Target, a GIY-YIG nuclease family protein from Paenibacillaceae: MSILRGALQAYAQSFRPMGVYQIRNVKNGKILVLGSMDLTGARNRLSFMQQSNLNSIHELQSDWKIYGGDSFVFEELDLIKPREETMNDSSELNEYQQEVDALLELWIEKLEPFGDKGYNKPKRK

Starting nanobody, numbered sequentially along the chain: DVQLVESGGGLVQPGGSLRLSCAASGFTVSDVYMGWFRQAPGKEREFIGSITGPGATTFYAVSEKGRFTISRDNSKNTLYLQMNSLRPEDTAVYYCAALVSRGGKGTLYWGQGTLVTVSS

The predicted pose of the binder on its target:
């Protein structure tokens, strides 16, 4: 038995939706747009921060102090459908990460979550 | 009953390493979002890092990147924090926490803490 078999079984049993989400401040309408290889984990991260009242997302720090953690809500924006090809290859996981990053850039372009609209930082150019 | 018991704290020299354990009961660590926190004397509690339940994806505070590693042993139902390159500033009481669902609602449970002292 190989380490690869163990890793394959753990991956298959723990498959998670991937995609793009936003954290929206319901008090002022500002959004932070993020990508994740694990949307369920990302949703749980926000809940964990809210219940601990210990924000670990730097972009939200100021408004977290002003409005409180309960002002932030998690909203899925887009999902990446897994392909029918094998999911146990590290190169395929890297391809999915690149797809998440590309999808995130498209949503950032669409929503423009900067300045008064949101918490994302524009690219420097 | 949900219970979290931290252990493994103690006195360690600067530059040393220490592994903390968080023994869990009342839930399965691989199903639950968990994390590590610390509180130094006279300071506010701070986030160290977290791990998702399924998939074991980790996130760390920026200040801890590269020195601390979260892992777990599902056969022992235990979460770990491996701390390397310890500094006197790491002296604190260390807590684990778990977001455990009861009746469809997630509730955050805390351990009692374990003291880590890094002394020159």

All structures and binding changes below were computed from modelled interfaces, and none was measured.

## Design 1: L99T

The swap L99T replaced a CDR3 leucine that only grazed target N44, S47, F48 and Q51. The design was predicted to bind worse than the starting nanobody, which remained the reference. No reliable pose emerged, so contacts could not explain the loss, although a shorter, more polar side chain may have covered this helical surface less well.

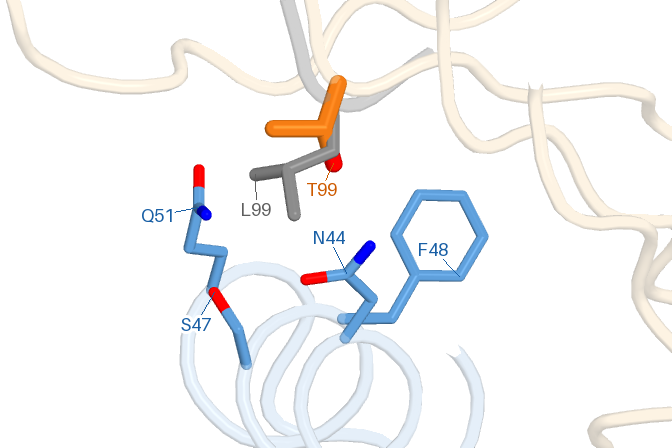
L99T beside target N44, S47, F48 and Q51, with the old side chain gray, the new one orange and target residues blue. Each close-up shows one of several predicted models, with close polar atoms joined by dashes; the text counts only contacts that most of the models share.

## Design 2: G55L and G106K

Binder G55 in CDR2 had brushed target R16, and G106 in CDR3 had made a backbone hydrogen bond to target Q51. Together, G55L and G106K were expected to enhance affinity greatly, and the design became the reference. L55 packed against target D38, while K106 kept the backbone bond and added a hydrogen bond to target N44. Replacing glycines may have added contact surface or stiffened the loops, but the two contributions could not be separated.

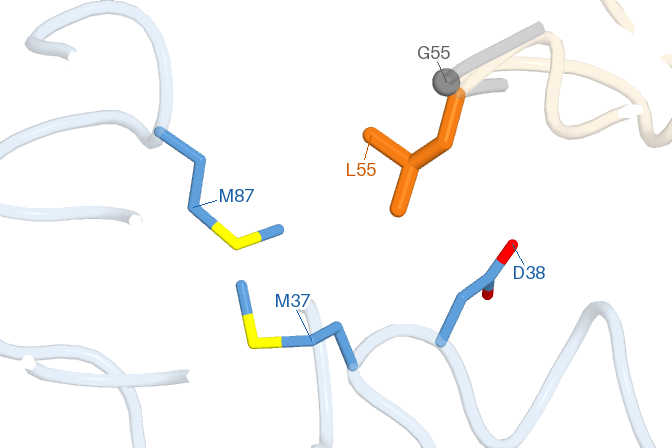
G55L near target M37, D38 and M87, with the old binder laid onto the new pose.

## Design 3: T52S and L55G

In CDR2, T52S shortened a threonine that rested on target G41, and L55G removed the leucine lying against target D38. This design was predicted to bind better and took over as the reference, retaining K106. Binder S52 only skimmed target D38 and G41, as G55 did target R16 and D38. These lighter contacts did not explain the gain, though the leucine was evidently dispensable alongside the serine.

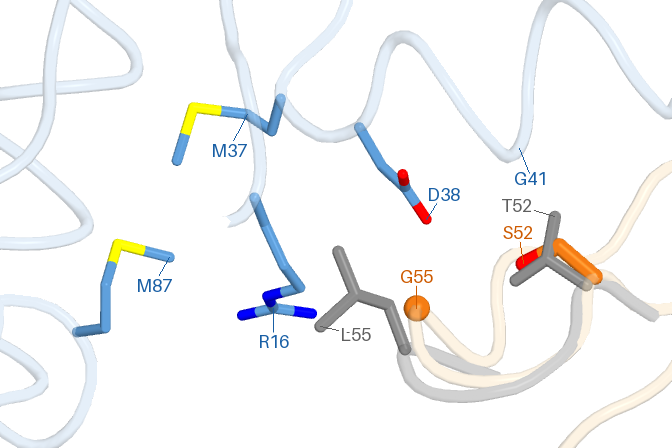
L55G and T52S with target R16, M37, D38, G41 and M87.

## Design 4: P54W and F59Q

The CDR2 swaps P54W and F59Q replaced a proline at the fringe of target R16 and a phenylalanine packed against target R45. Predicted binding was about the same, and the reference was kept. W54 lay against target R16, and Q59 both packed against and hydrogen-bonded to target R45. Target D38 also gained a hydrogen bond from binder S52 and packing from A56. The cost of desolvating polar groups or losing proline's rigidity may have offset these additions.

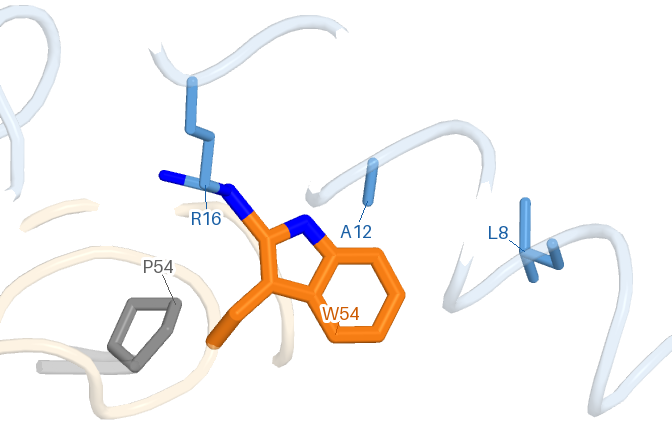
P54W with target L8, A12 and R16.

## Design 5: S50W and K106H

S50W enlarged a CDR2 serine that scarcely reached target F48, and K106H replaced the lysine bonded to target N44 and, by a backbone bond, Q51. The pair was expected to reduce affinity sharply and was dropped. The complex could not be modelled with confidence. Tryptophan may have been too large for the space beside target F48, but neither swap was tested alone.

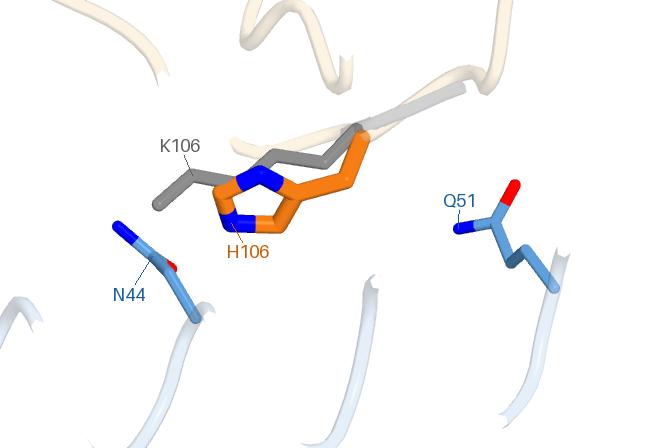
K106H near target N44 and Q51, with the variant laid onto the earlier design's pose.

## Design 6: Y33F and K106L

Y33F removed the hydroxyl from a CDR1 ring lying against target N44, R45 and F48, while K106L replaced the lysine bonded to target N44 and Q51. Expected affinity was essentially unchanged, so the reference stood. F33 kept the same packing partners, suggesting that the ring mattered more than its hydroxyl. L106 held only the backbone bond to Q51, and binder S52 and T57 gained hydrogen bonds to target D38, so some compensation was possible.

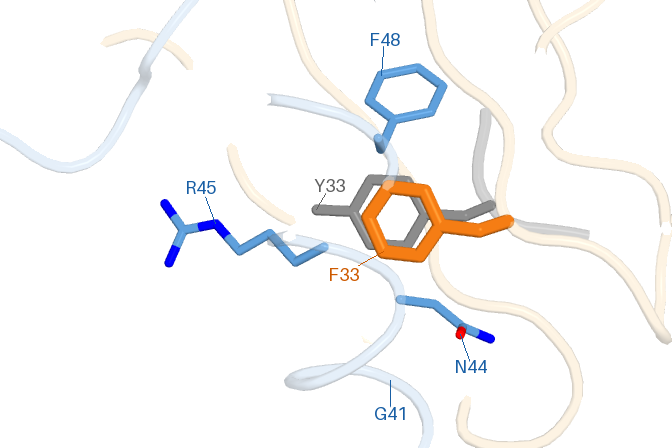
Y33F among target G41, N44, R45 and F48.

## Design 7: K106Q and L108H

K106Q and L108H changed two CDR3 residues with backbone hydrogen bonds to target Q51. K106 had also bonded to target N44, and L108 had nestled against target F48, Q51 and S52. The design was predicted to bind far worse and was set aside. With no dependable pose, the cause remained uncertain, but a polar histidine would plausibly suit the surface around target F48 less well than leucine.

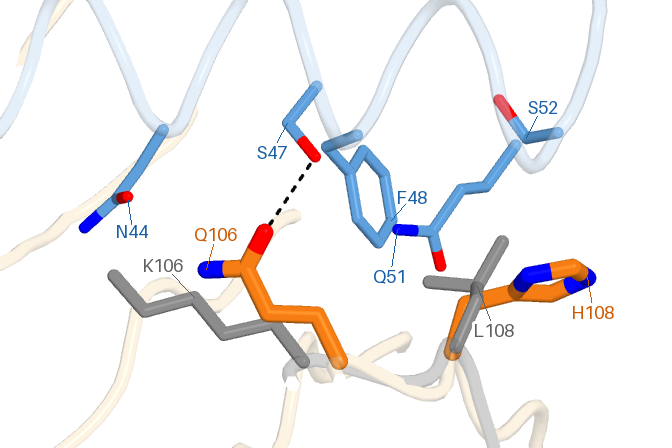
L108H and K106Q with target N44, S47, F48, Q51 and S52.

## Design 8: F59W

The single swap F59W enlarged the CDR2 ring that lay against target R45. It was expected to enhance affinity, and the design became the reference. W59 kept that contact and also reached target G41. Nearby, binder S52 and T57 formed hydrogen bonds to target D38, against which T57 also packed. Glycine leaves an open patch on a helix, and the broader indole probably covered it while helping CDR2 settle against D38.

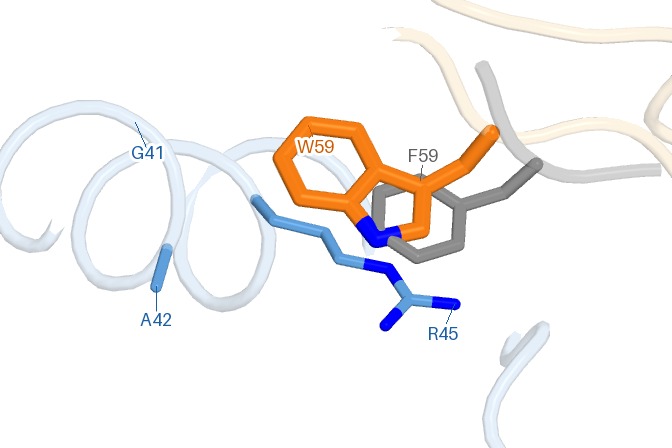
F59W beside target G41, A42 and R45.

## Design 9: K106S

K106S shortened the lysine that had a hydrogen bond to target N44 and a backbone bond to target Q51. The design was predicted to bind about as well as the reference, which was retained. S106 lost the N44 bond but preserved the one to Q51. This implied that neither the lysine's charge nor its reach to N44 contributed much here.

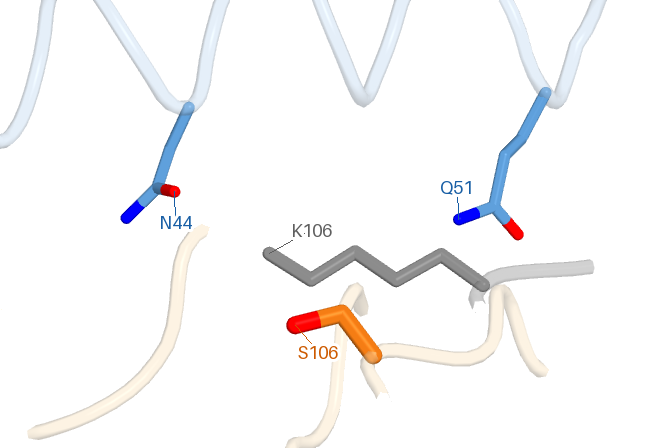
K106S with target N44 and Q51.

## Design 10: Y33N and L99P

Y33N removed the ring lying on target N44, R45 and F48, and L99P replaced a leucine that by now packed against target S47 and F48. Predicted binding was far worse, and neither swap was kept. No trustworthy pose was obtained. Both swaps removed nonpolar bulk around target F48, and proline may also have distorted CDR3, so either could have been responsible.

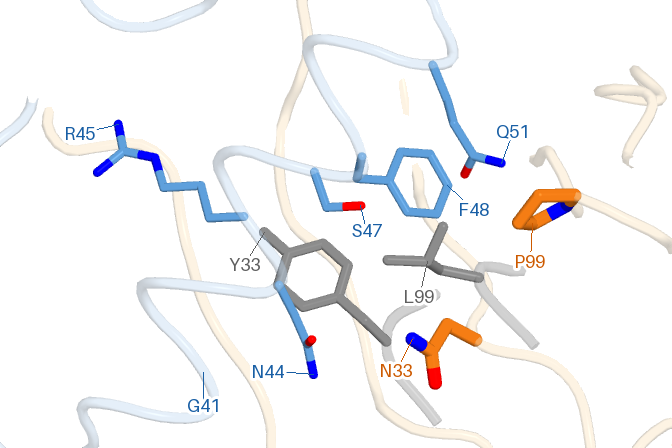
Y33N and L99P with target G41, N44, R45, S47, F48 and Q51.

## Design 11: T57I and K106L

T57I replaced a CDR2 threonine that packed against and hydrogen-bonded to target D38, and K106L again altered the partner of target N44 and Q51. The combination was expected to reduce affinity, leaving the reference in place. I57 kept the packing without the hydrogen bond, L106 kept only its backbone bond, and binder L99 no longer packed against target S47. Because K106L had been tolerated in design 6, the missing threonine hydroxyl was the likelier cause, though it was not isolated.

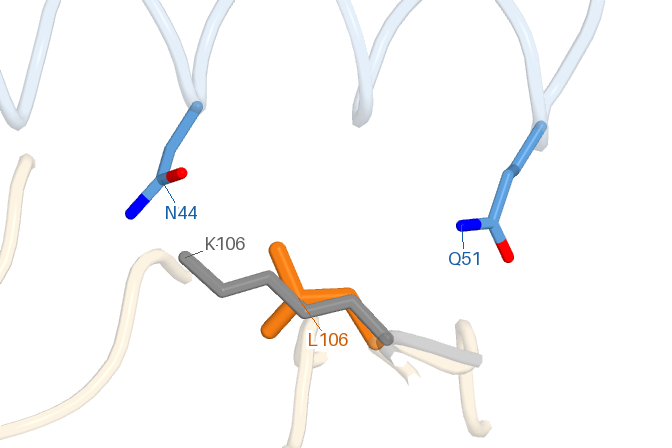
K106L with target N44 and Q51.

## Design 12: M34I and S52Y

M34I changed a CDR1 residue in marginal contact with target F48, and S52Y replaced the binder serine bonded to target D38. This design was predicted to bind much worse and was discarded. I34 remained marginal, whereas Y52 packed against target G41 and made no bond to D38. Binder T57 lost its hold on D38 as well, and target F48 lost packing from binder A97 while gaining it from framework F47. The bulky tyrosine may have displaced CDR2, although an effect of M34I could not be excluded.

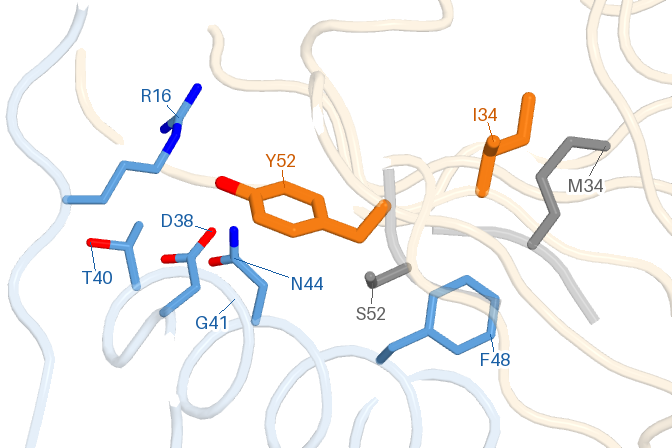
S52Y and M34I with target R16, D38, T40, G41, N44 and F48.

## Design 13: S50E and L108F

S50E placed an acid where serine had just reached target F48, and L108F enlarged the leucine against target F48, Q51 and S52. A large reduction in affinity was expected, and the reference was unchanged. The pose was too uncertain to interpret. Burying a charge near target F48 and crowding the leucine's site were both plausible causes.

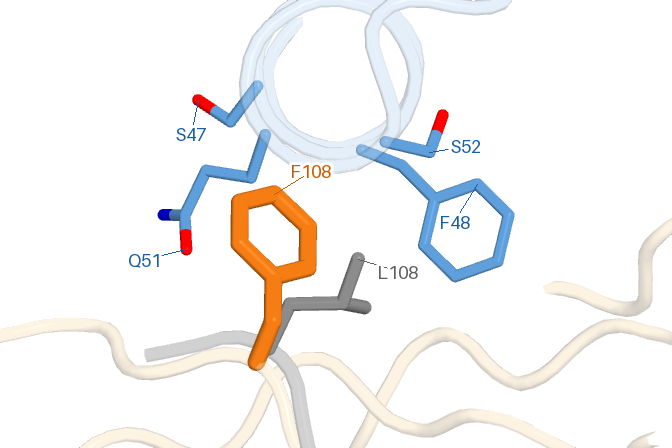
L108F near target S47, F48, Q51 and S52, with the variant laid onto the earlier design's pose.

## Design 14: T57A and T107V

T57A and T107V replaced two binder threonines, the first bonded to and packed against target D38, the second only brushing target Q51. The design was predicted to bind worse and was not carried forward. A57 hardly reached D38, V107 stayed peripheral, and binder K106 lost its bond to target N44. As in design 11, the result was consistent with a useful hydroxyl at position 57, though a second swap again clouded the comparison.

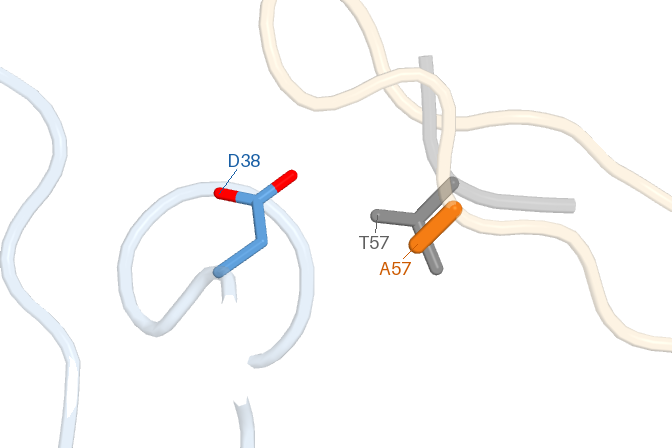
T57A beside target D38.

## Design 15: G55Y and L108Y

G55Y replaced the glycine that skirted target R16 and D38. L108Y replaced the leucine that packed against target F48, Q51 and S52 and made a backbone bond to Q51. These swaps were expected to reduce affinity greatly and were not adopted. Y55 packed against R16 and D38, and Y108 kept the leucine's packing partners. However, binder positions 106 and 108 both lost their backbone bonds to Q51, and L99 lost its packing on target S47. The larger ring at 108 probably pushed CDR3 out of register with the helix, though Y55 may have contributed.

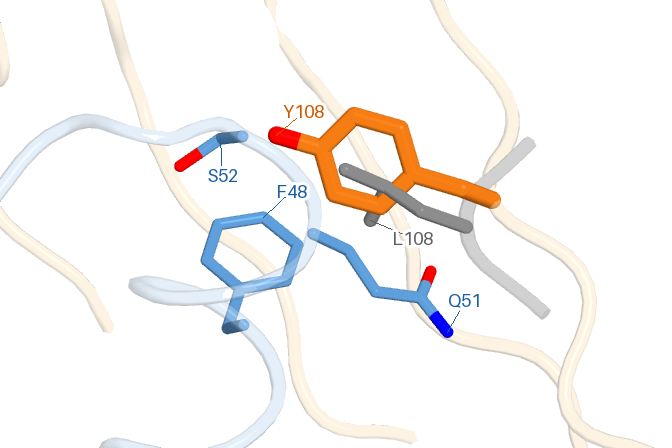
L108Y with target F48, Q51 and S52.

## Final design

Design 8 was the best overall. It carried T52S, F59W and G106K, had a confidently modelled interface, and was predicted to bind far better than the starting nanobody.

Final sequence: DVQLVESGGGLVQPGGSLRLSCAASGFTVSDVYMGWFRQAPGKEREFIGSISGPGATTWYAVSEKGRFTISRDNSKNTLYLQMNSLRPEDTAVYYCAALVSRGGKKTLYWGQGTLVTVSS

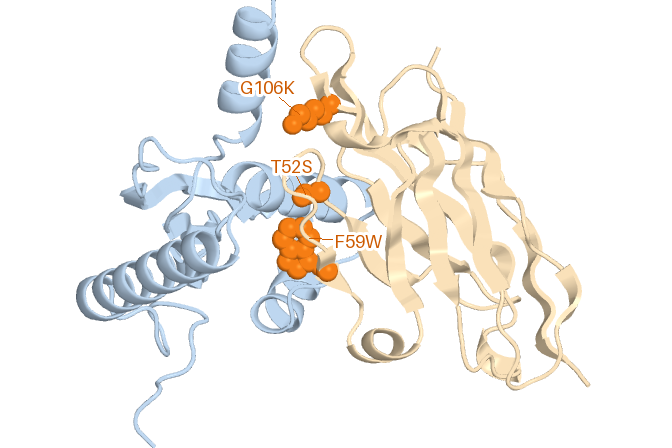
The whole final complex, with the target pale blue, the binder pale orange and side chains that differ from the start as orange spheres.

## What the predictions favored

The predictions favored nonpolar cover around target F48, supplied by binder Y33, F37, A97, L99 and L108. An aromatic ring suited position 33, and leucine fared best at 99 and 108. Binder framework residues R45, F47 and W110 touched target L54, S56 and S52, respectively, but were never varied.

In CDR2, the clearest preference was tryptophan at 59, spanning target G41 and R45. Small hydroxyl-bearing residues at 52 and 57 appeared to suit the carboxylate of target D38. In CDR3, the backbone bonds linking 106 and 108 to target Q51 seemed more important than the side chain at 106, where serine served about as well as lysine.

Designs with bulk or charge at 50, tyrosine at 52, no hydroxyl at 57, or a ring at 108 were all predicted to bind worse, although each carried a second swap. Extra contacts alone did not ensure better predicted binding, and the models favored keeping CDR2 on target D38 and the CDR3 backbone on target Q51.